Biochemist: The target is a DUF1877 family protein from Bacillales, or possibly one domain of it: MGHDISSYNEMGQEIGYIRFTKGDMLAPLFYDLFDANEYYAGVSGTGEVATLPLIQIKKALAAYSKLQAKDFGNKGNQEFLLWQREEMAKFINSCLQTARKEGAVNVFFG

The starting binder is a nanobody, numbered sequentially along its chain: QVQLQESGGGLVQAGGSLRLSCAASGRIDDFDAMGWYRQAPGKERELVATILVLGDTVYADSVRGRFTIARDNAKNTVYLQMNSLNPEDTAVYYCNAVYYDARYDTLYDYWGQGTQVTVSS

The predicted pose of the binder on its target:
Amino acid sequence: MGHDISSYNEMGQEIGYIRFTKGDMLAPLFYDLFDANEYYAGVSGTGEVATLPLIQIKKALAAYSKLQAKDFGNKGNQEFLLWQREEMAKFINSCLQTARKEGAVNVFFG
Amino acid sequence: QVQLQESGGGLVQAGGSLRLSCAASGRIDDFDAMGWYRQAPGKERELVATILVLGDTVYADSVRGRFTIARDNAKNTVYLQMNSLNPEDTAVYYCNAVYYDARYDTLYDYWGQGTQVTVSS
Repeated sequence: MGHDISSYNEMGQEIGYIRFTKGDMLAPLFYDLFDANEYYAGVSGTGEVATLPLIQIKKALAAYSKLQAKDFGNKGNQEFLLWQREEMAKFINSCLQTARKEGAVNVFFG
Repeated sequence: QVQLQESGGGLVQAGGSLRLSCAASGRIDDFDAMGWYRQAPGKERELVATILVLGDTVYADSVRGRFTIARDNAKNTVYLQMNSLNPEDTAVYYCNAVYYDARYDTLYDYWGQGTQVTVSS
């Protein structure tokens, strides 16, 4: 299966999306950034929605900003890894823009 | 107590270039992220580019390949080099810095006053 993670504003509009395929070792890292391990179910998320306040999104950005190349860990396709890193940063930044306006974002961990 | 001061905005013809600067009163290598946002009339403020403390960069799709963000820790300044400008780049550009202080479990979010960029056809 894999992880389909989407974020929503208060009107229910999708503001971001990221996918990790089955066995992607970056998925646990992503959950860890958001302190969202309770929504991690192994091959997928729990299918639940979390409301993440602005402070949590800012902490995720701070944690992401300190990741080194070794934390992404893989010896696989380097271009795919760079793309995935950029997608993580884009997801965090879209959440941040929304949470700055609305105080929080809703995240579905699918 | 950090202050951010933008400069380098102005009027430029389409196809031209500008370089924006953001000088910080605090050390820029203490921030988790610094970057540029822009707001065109009648639109929401949007991310343009951000640079993270360890050097990773993020660009909006609309500016990728044309804009480059860089920092100069010695001058305590973050730059946005904007090339191949078009009228849709017309906006007020704002510098932003984010810092998480784990000692107090506090996150600081600083903004400059903005600098106008106008691209004429």

Where do they meet?

Structural biologist: On a mostly helical surface spanning target residues I55 to Q68 and R85 to K101, rich in lysine and arginine. The structures and all effects on binding come from computation, not experiment. Each round is compared with the reference, the best design up to that point.

Biochemist: The first swap in the binder is D32Y, in CDR1. What does the aspartate touch?

Structural biologist: It rests on the target's A62, hydrogen-bonds to S65 and forms a salt bridge with K66. With tyrosine, computed binding goes down sharply. No reliable pose emerges, but losing the charge and adding a bulky ring could both contribute.

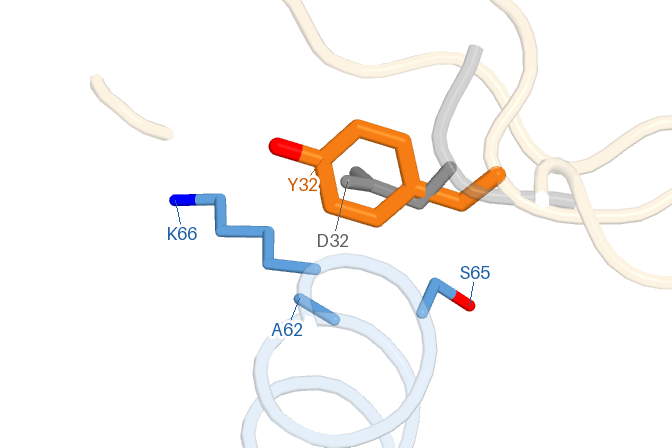
D32Y beside target A62, S65 and K66, with the old side chain gray, the new one orange and target residues blue. Throughout, dashed lines are the polar contacts of just the one model drawn; the description keeps to bonds found in a majority of the models.

Biochemist: What about the same swap nearby, D30Y?

Structural biologist: D30 has no lasting contact with the target. The swap is predicted to be tolerated, with about the same affinity. Tyrosine finds no partner either, though hydrogen bonds from binder D32 to target S65 and from L47 to Q97 drop out. The reference stays.

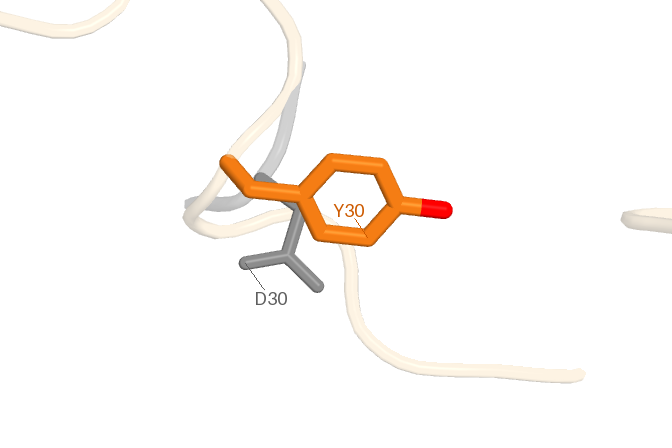
D30Y, with no target residue close enough to be drawn.

Biochemist: And D105W, in CDR3?

Structural biologist: D105 forms a salt bridge with the target's K59. Tryptophan is expected to reduce affinity greatly. The complex can't be placed with confidence, and either the missing charge or the added size could be responsible.

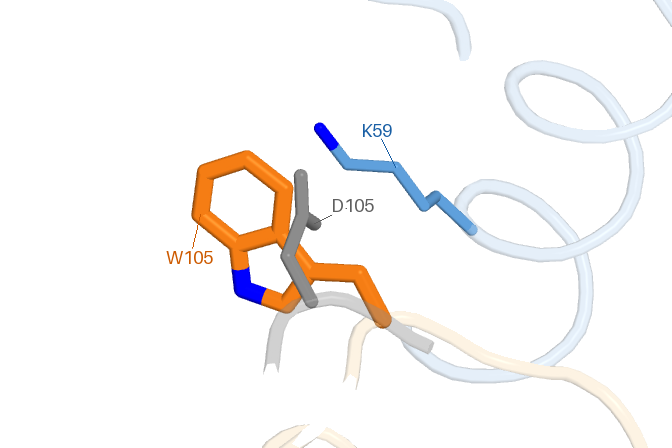
D105W beside target K59.

Biochemist: How does N96W fare, in the same loop?

Structural biologist: N96 hydrogen-bonds to the target's R100. The swap is predicted to be severely damaging, leaving no dependable pose. Tryptophan lacks the amide oxygen that can accept a hydrogen bond from arginine, and it may not fit.

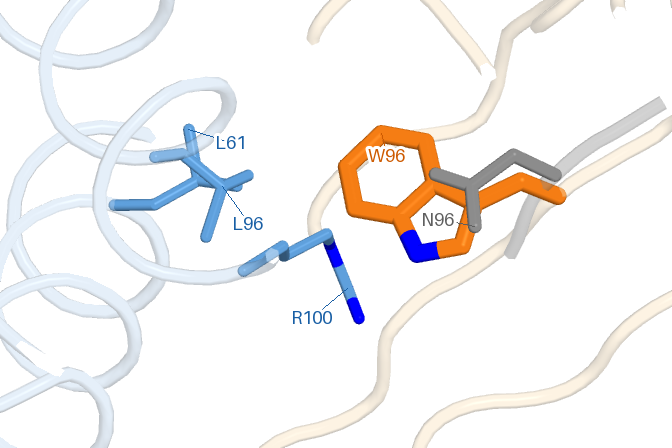
N96W among target L61, L96 and R100.

Biochemist: Next is a charge reversal in CDR2, D56K.

Structural biologist: D56 pairs with the target's R85. The lysine variant is expected to be a far weaker binder. Its placement is uncertain, but an attraction to R85 has plausibly become a repulsion.

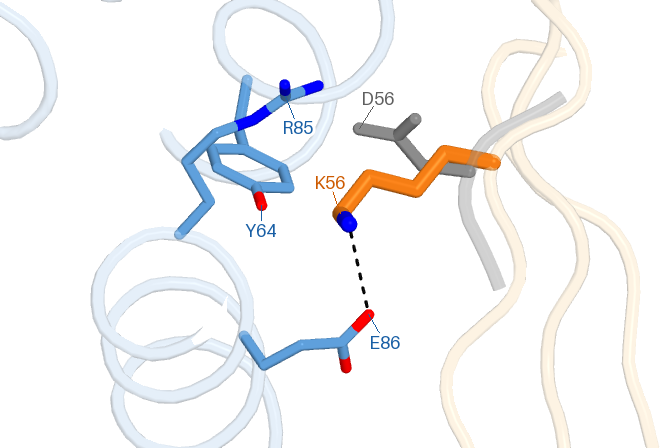
D56K near target Y64, R85 and E86.

Biochemist: What happens with V98H and D109S together?

Structural biologist: Both are in CDR3. V98 leans on the target's L61, while D109 lies against K58 and forms salt bridges with K58 and R100. Computed binding falls steeply, with no trustworthy pose. Losing the acid between these positive residues could explain it, but so could putting histidine against a leucine.

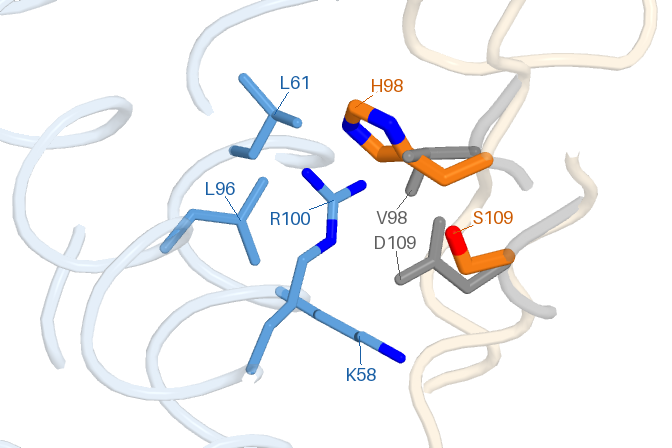
V98H and D109S laid onto the earlier design's pose, near target K58, L61, L96 and R100.

Biochemist: Back in CDR2, what does L54R do?

Structural biologist: L54 sits against the target's K66. Arginine is expected to reduce affinity. It keeps that contact and adds a hydrogen bond to the K66 backbone, while binder L47 loses its backbone hydrogen bond to Q97. Extra positive charge beside a lysine may cost more than the new bond returns.

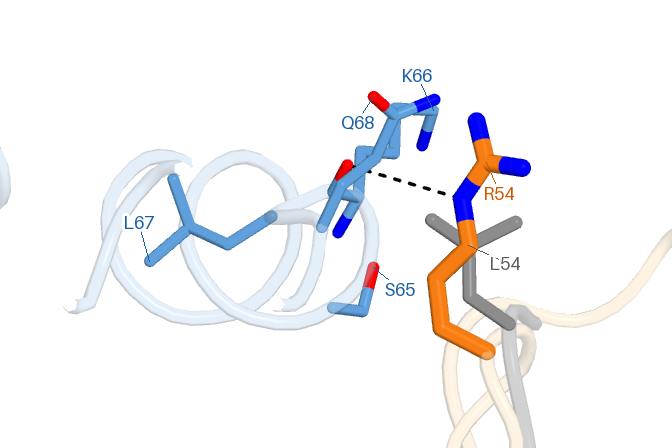
L54R beside target S65, K66, L67 and Q68.

Biochemist: Position 105 comes up again, with D105S.

Structural biologist: This replaces the partner of target K59 with a small, neutral residue. The swap is predicted to be highly damaging, and the pose is unresolved. Since serine and tryptophan both fare badly, the lost charge is a likelier cause than size.

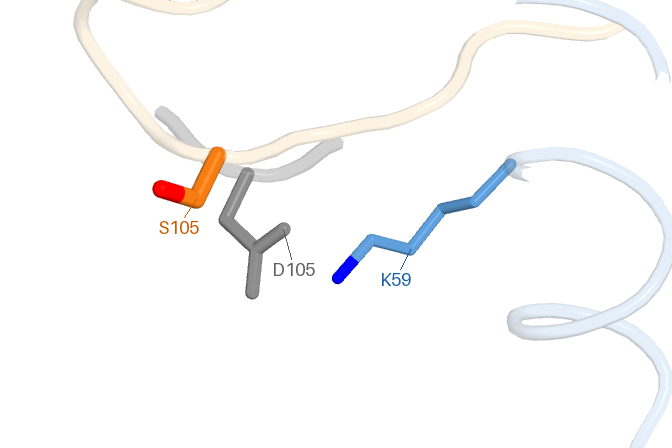
D105S beside target K59.

Biochemist: And L107P, in CDR3?

Structural biologist: L107 nestles against the target's I55 and K58. Proline is expected to enhance affinity, so this becomes the reference. It touches the same residues, while binder R45 gains a backbone hydrogen bond to Q97 and D32 loses its bond to S65. Proline might steady the loop, but the contacts give no clear explanation.

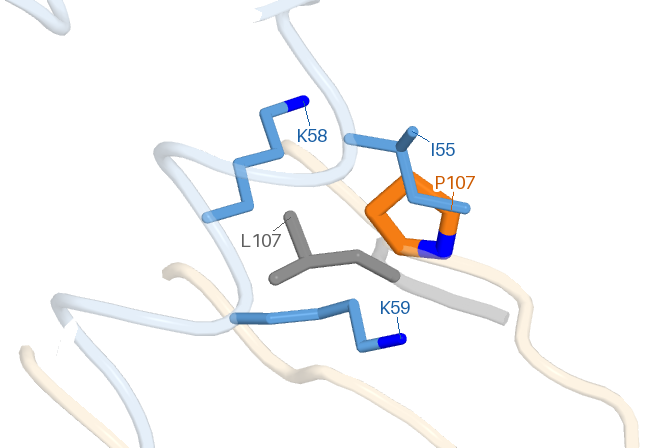
L107P near target I55, K58 and K59.

Biochemist: From there, what about D32N with P107W?

Structural biologist: D32 touches target A62 and pairs with K66, and P107 contacts I55 and K58. The variant is expected to be a much weaker binder, with no convincing pose. Asparagine removes a charge and tryptophan adds considerable bulk, and their effects can't be separated.

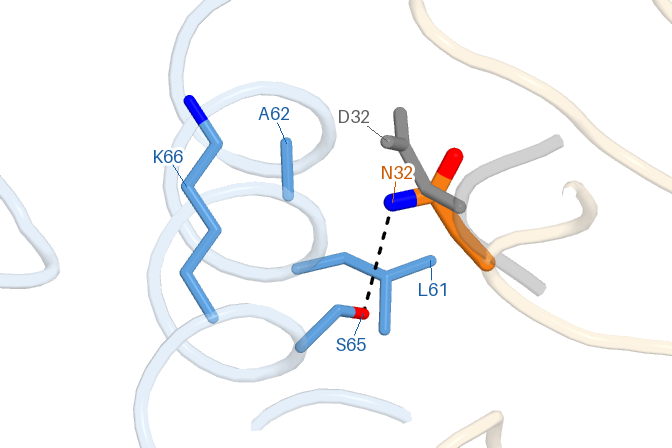
D32N near target L61, A62, S65 and K66.

Biochemist: What does L52V do in CDR2?

Structural biologist: L52 lies on the target's Y64 and S65. With valine, computed binding goes up, and the swap joins P107 in the reference. V52 keeps those contacts, binder D56 gains a hydrogen bond to Y64, and V58 meets K90. A shorter side chain may let its neighbors settle closer.

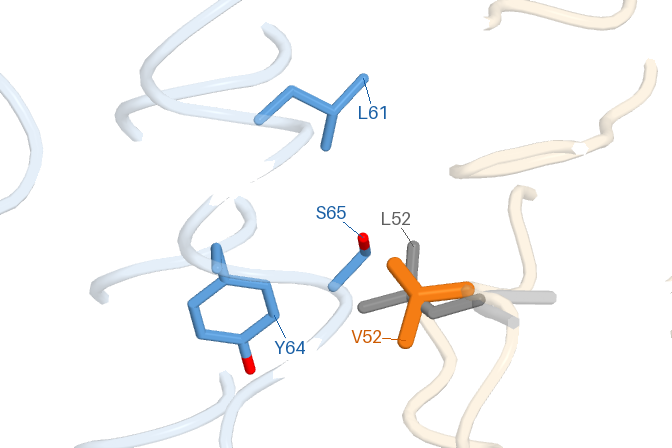
L52V beside target L61, Y64 and S65.

Biochemist: Then comes Y100H, one ring for another in CDR3.

Structural biologist: Y100 covers the target's K59 and A62. Histidine is expected to reduce affinity markedly. It holds no consistent contact with the target, probably because the smaller, more polar ring can't cover the alanine and the lysine's hydrocarbon stem as tyrosine does.

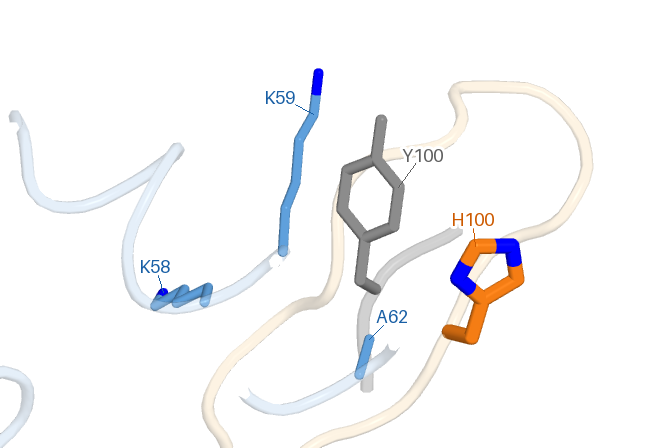
Y100H near target K58, K59 and A62.

Biochemist: How about V98S with D109R?

Structural biologist: V98 now only grazes target L61 and R100, while D109 still lies against K58 and bridges K58 and R100. Computed binding drops a long way, and no firm pose remains. Arginine between positive residues is the natural suspect, though serine may share the blame.

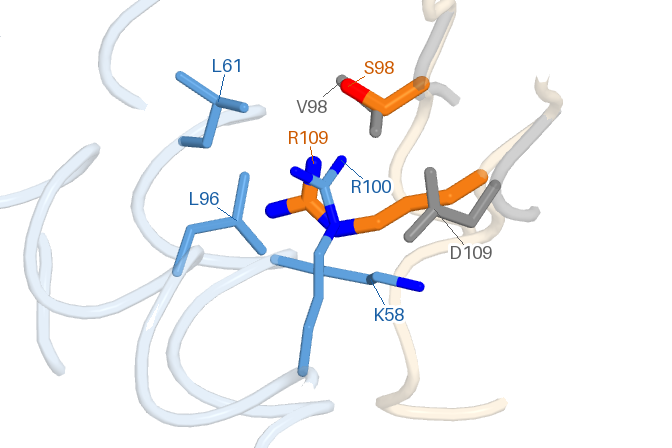
D109R and V98S laid onto the earlier design's pose, near target K58, L61, L96 and R100.

Biochemist: And V98L with P107I?

Structural biologist: They replace that lightly engaged valine and the proline on target I55 and K58. The pair is predicted to be advantageous and enters the reference, alongside V52. Both new side chains lie against K58. Elsewhere, binder A33 meets L61 and E44 meets K101, while D61 loses its salt bridge with K90. Aliphatic groups may suit the stem of K58, but neither swap can be credited alone.

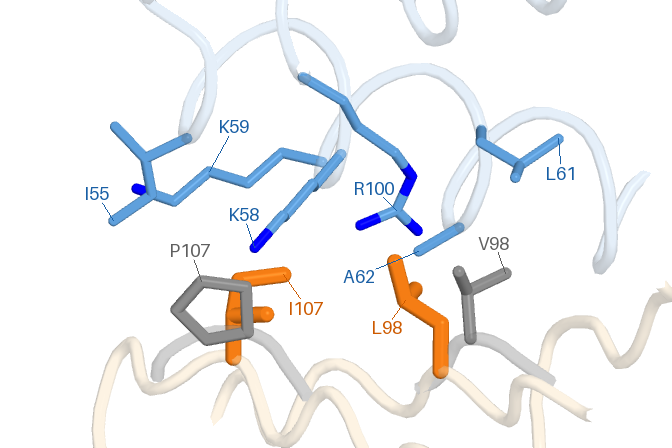
P107I and V98L among target I55, K58, K59, L61, A62 and R100.

Biochemist: What follows from I107F?

Structural biologist: I107 contacts the target's K58. With phenylalanine, the design is expected to be a weaker binder. The ring reaches I55, K58, K59 and A62, and binder L98 meets L61, but E44 loses its packing with K101 and L54 with Q68. The larger group may shift the nanobody, trading distant contacts for local ones.

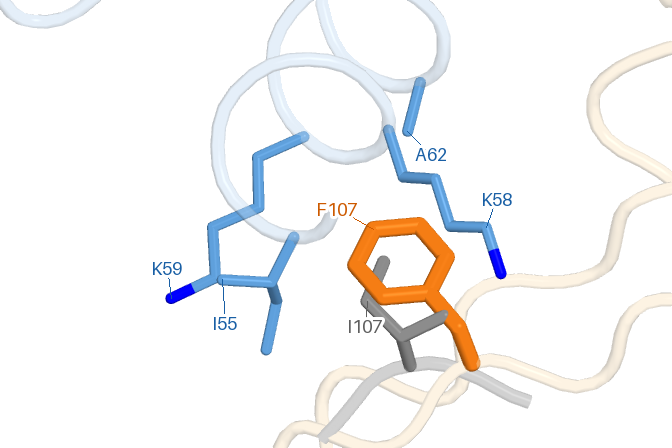
I107F beside target I55, K58, K59 and A62.

Biochemist: What about D56F and Y100F together?

Structural biologist: D56 touches and hydrogen-bonds to target Y64 and pairs with R85, while Y100 rests on K59 and A62. The combination is predicted to be very damaging. F100 keeps the tyrosine's contacts, whereas F56 lies against Y64, R85 and E86 without the aspartate's polar bonds. Other polar contacts rearrange too. Given D56K, I suspect the lost acid, though Y100F is never tested alone.

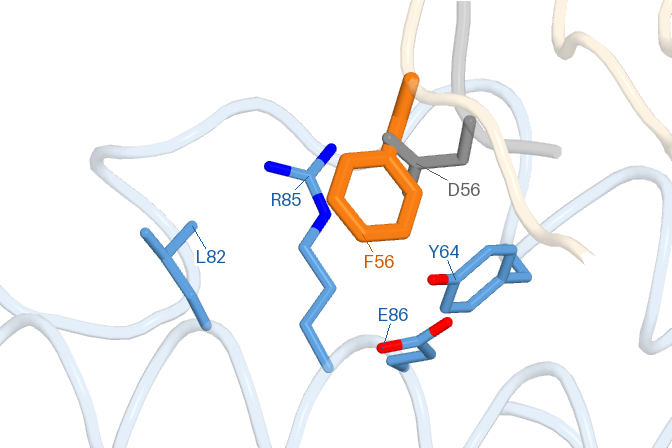
D56F near target Y64, L82, R85 and E86.

Biochemist: And V52Y?

Structural biologist: V52 sits on the target's Y64 and S65. With tyrosine, computed binding goes down. The ring keeps those contacts, adds L61 and hydrogen-bonds to N93, but binder A33 loses its packing with L61 and D56 with Y64. It seems to displace its neighbors, which fits valine outperforming leucine here.

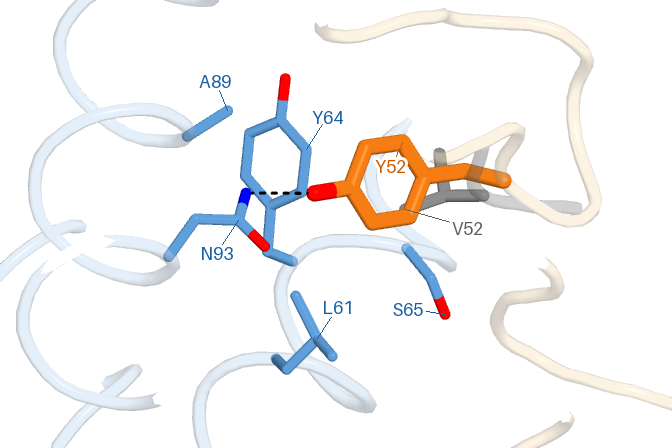
V52Y among target L61, Y64, S65, A89 and N93.

Biochemist: What happens when D32Y is combined with N96K?

Structural biologist: D32 touches target A62 and pairs with K66, and N96 hydrogen-bonds to R100. The pair is expected to reduce affinity drastically, and no credible pose forms. Lysine may be repelled by R100, but D32Y alone brings a large predicted loss in the starting design, so the lysine's share is unknown.

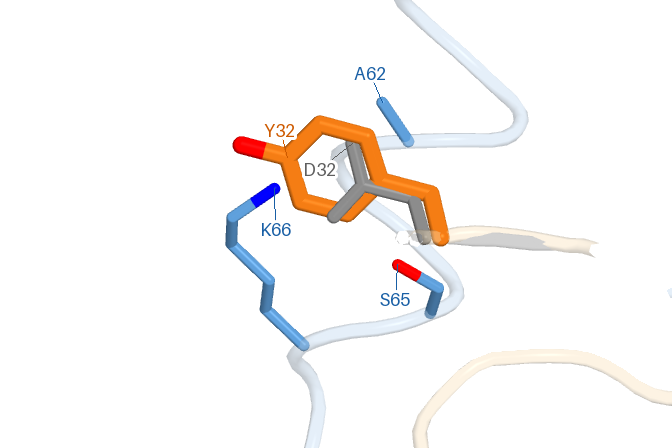
D32Y laid onto the earlier design's pose, beside target A62, S65 and K66.

Biochemist: Which design comes out best overall?

Structural biologist: The one carrying L52V, V98L and L107I, the last reached by way of proline. It is expected to be a far stronger binder than the start, although its modelled interface is only moderately confident.

Its sequence is: QVQLQESGGGLVQAGGSLRLSCAASGRIDDFDAMGWYRQAPGKERELVATIVVLGDTVYADSVRGRFTIARDNAKNTVYLQMNSLNPEDTAVYYCNALYYDARYDTIYDYWGQGTQVTVSS

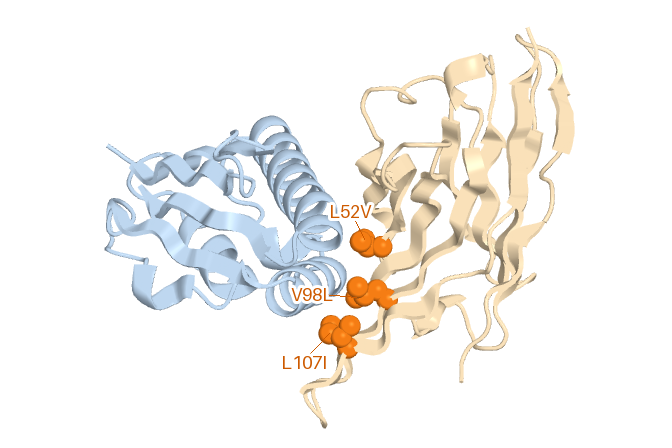
The whole final complex, with the target pale blue, the binder pale orange and side chains that differ from the start as orange spheres.

Biochemist: So what does this target want from a binder?

Structural biologist: The predictions favor acids facing its positive residues: binder D32 at K66, D56 at R85, D105 at K59, and D109 at K58 and R100, although D109 only ever changes in pairs. They also favor the small polar N96 at R100 and the broad ring of Y100 over K59 and A62. Nonpolar side chains do best at modest size, with V52 on Y64 and S65, L54 on K66, and L98 and I107 together on K58. The framework adds untested contacts, including binder Y37 and W111 with R100, E44 with K101 and R64 with E86.

The predictions argue against removing those acids, adding positive charge opposite the target's lysines and arginines, or putting large rings at binder positions 32, 52, 96 or 107. At 52 and 107, a ring touches more of the target, yet computed binding goes down.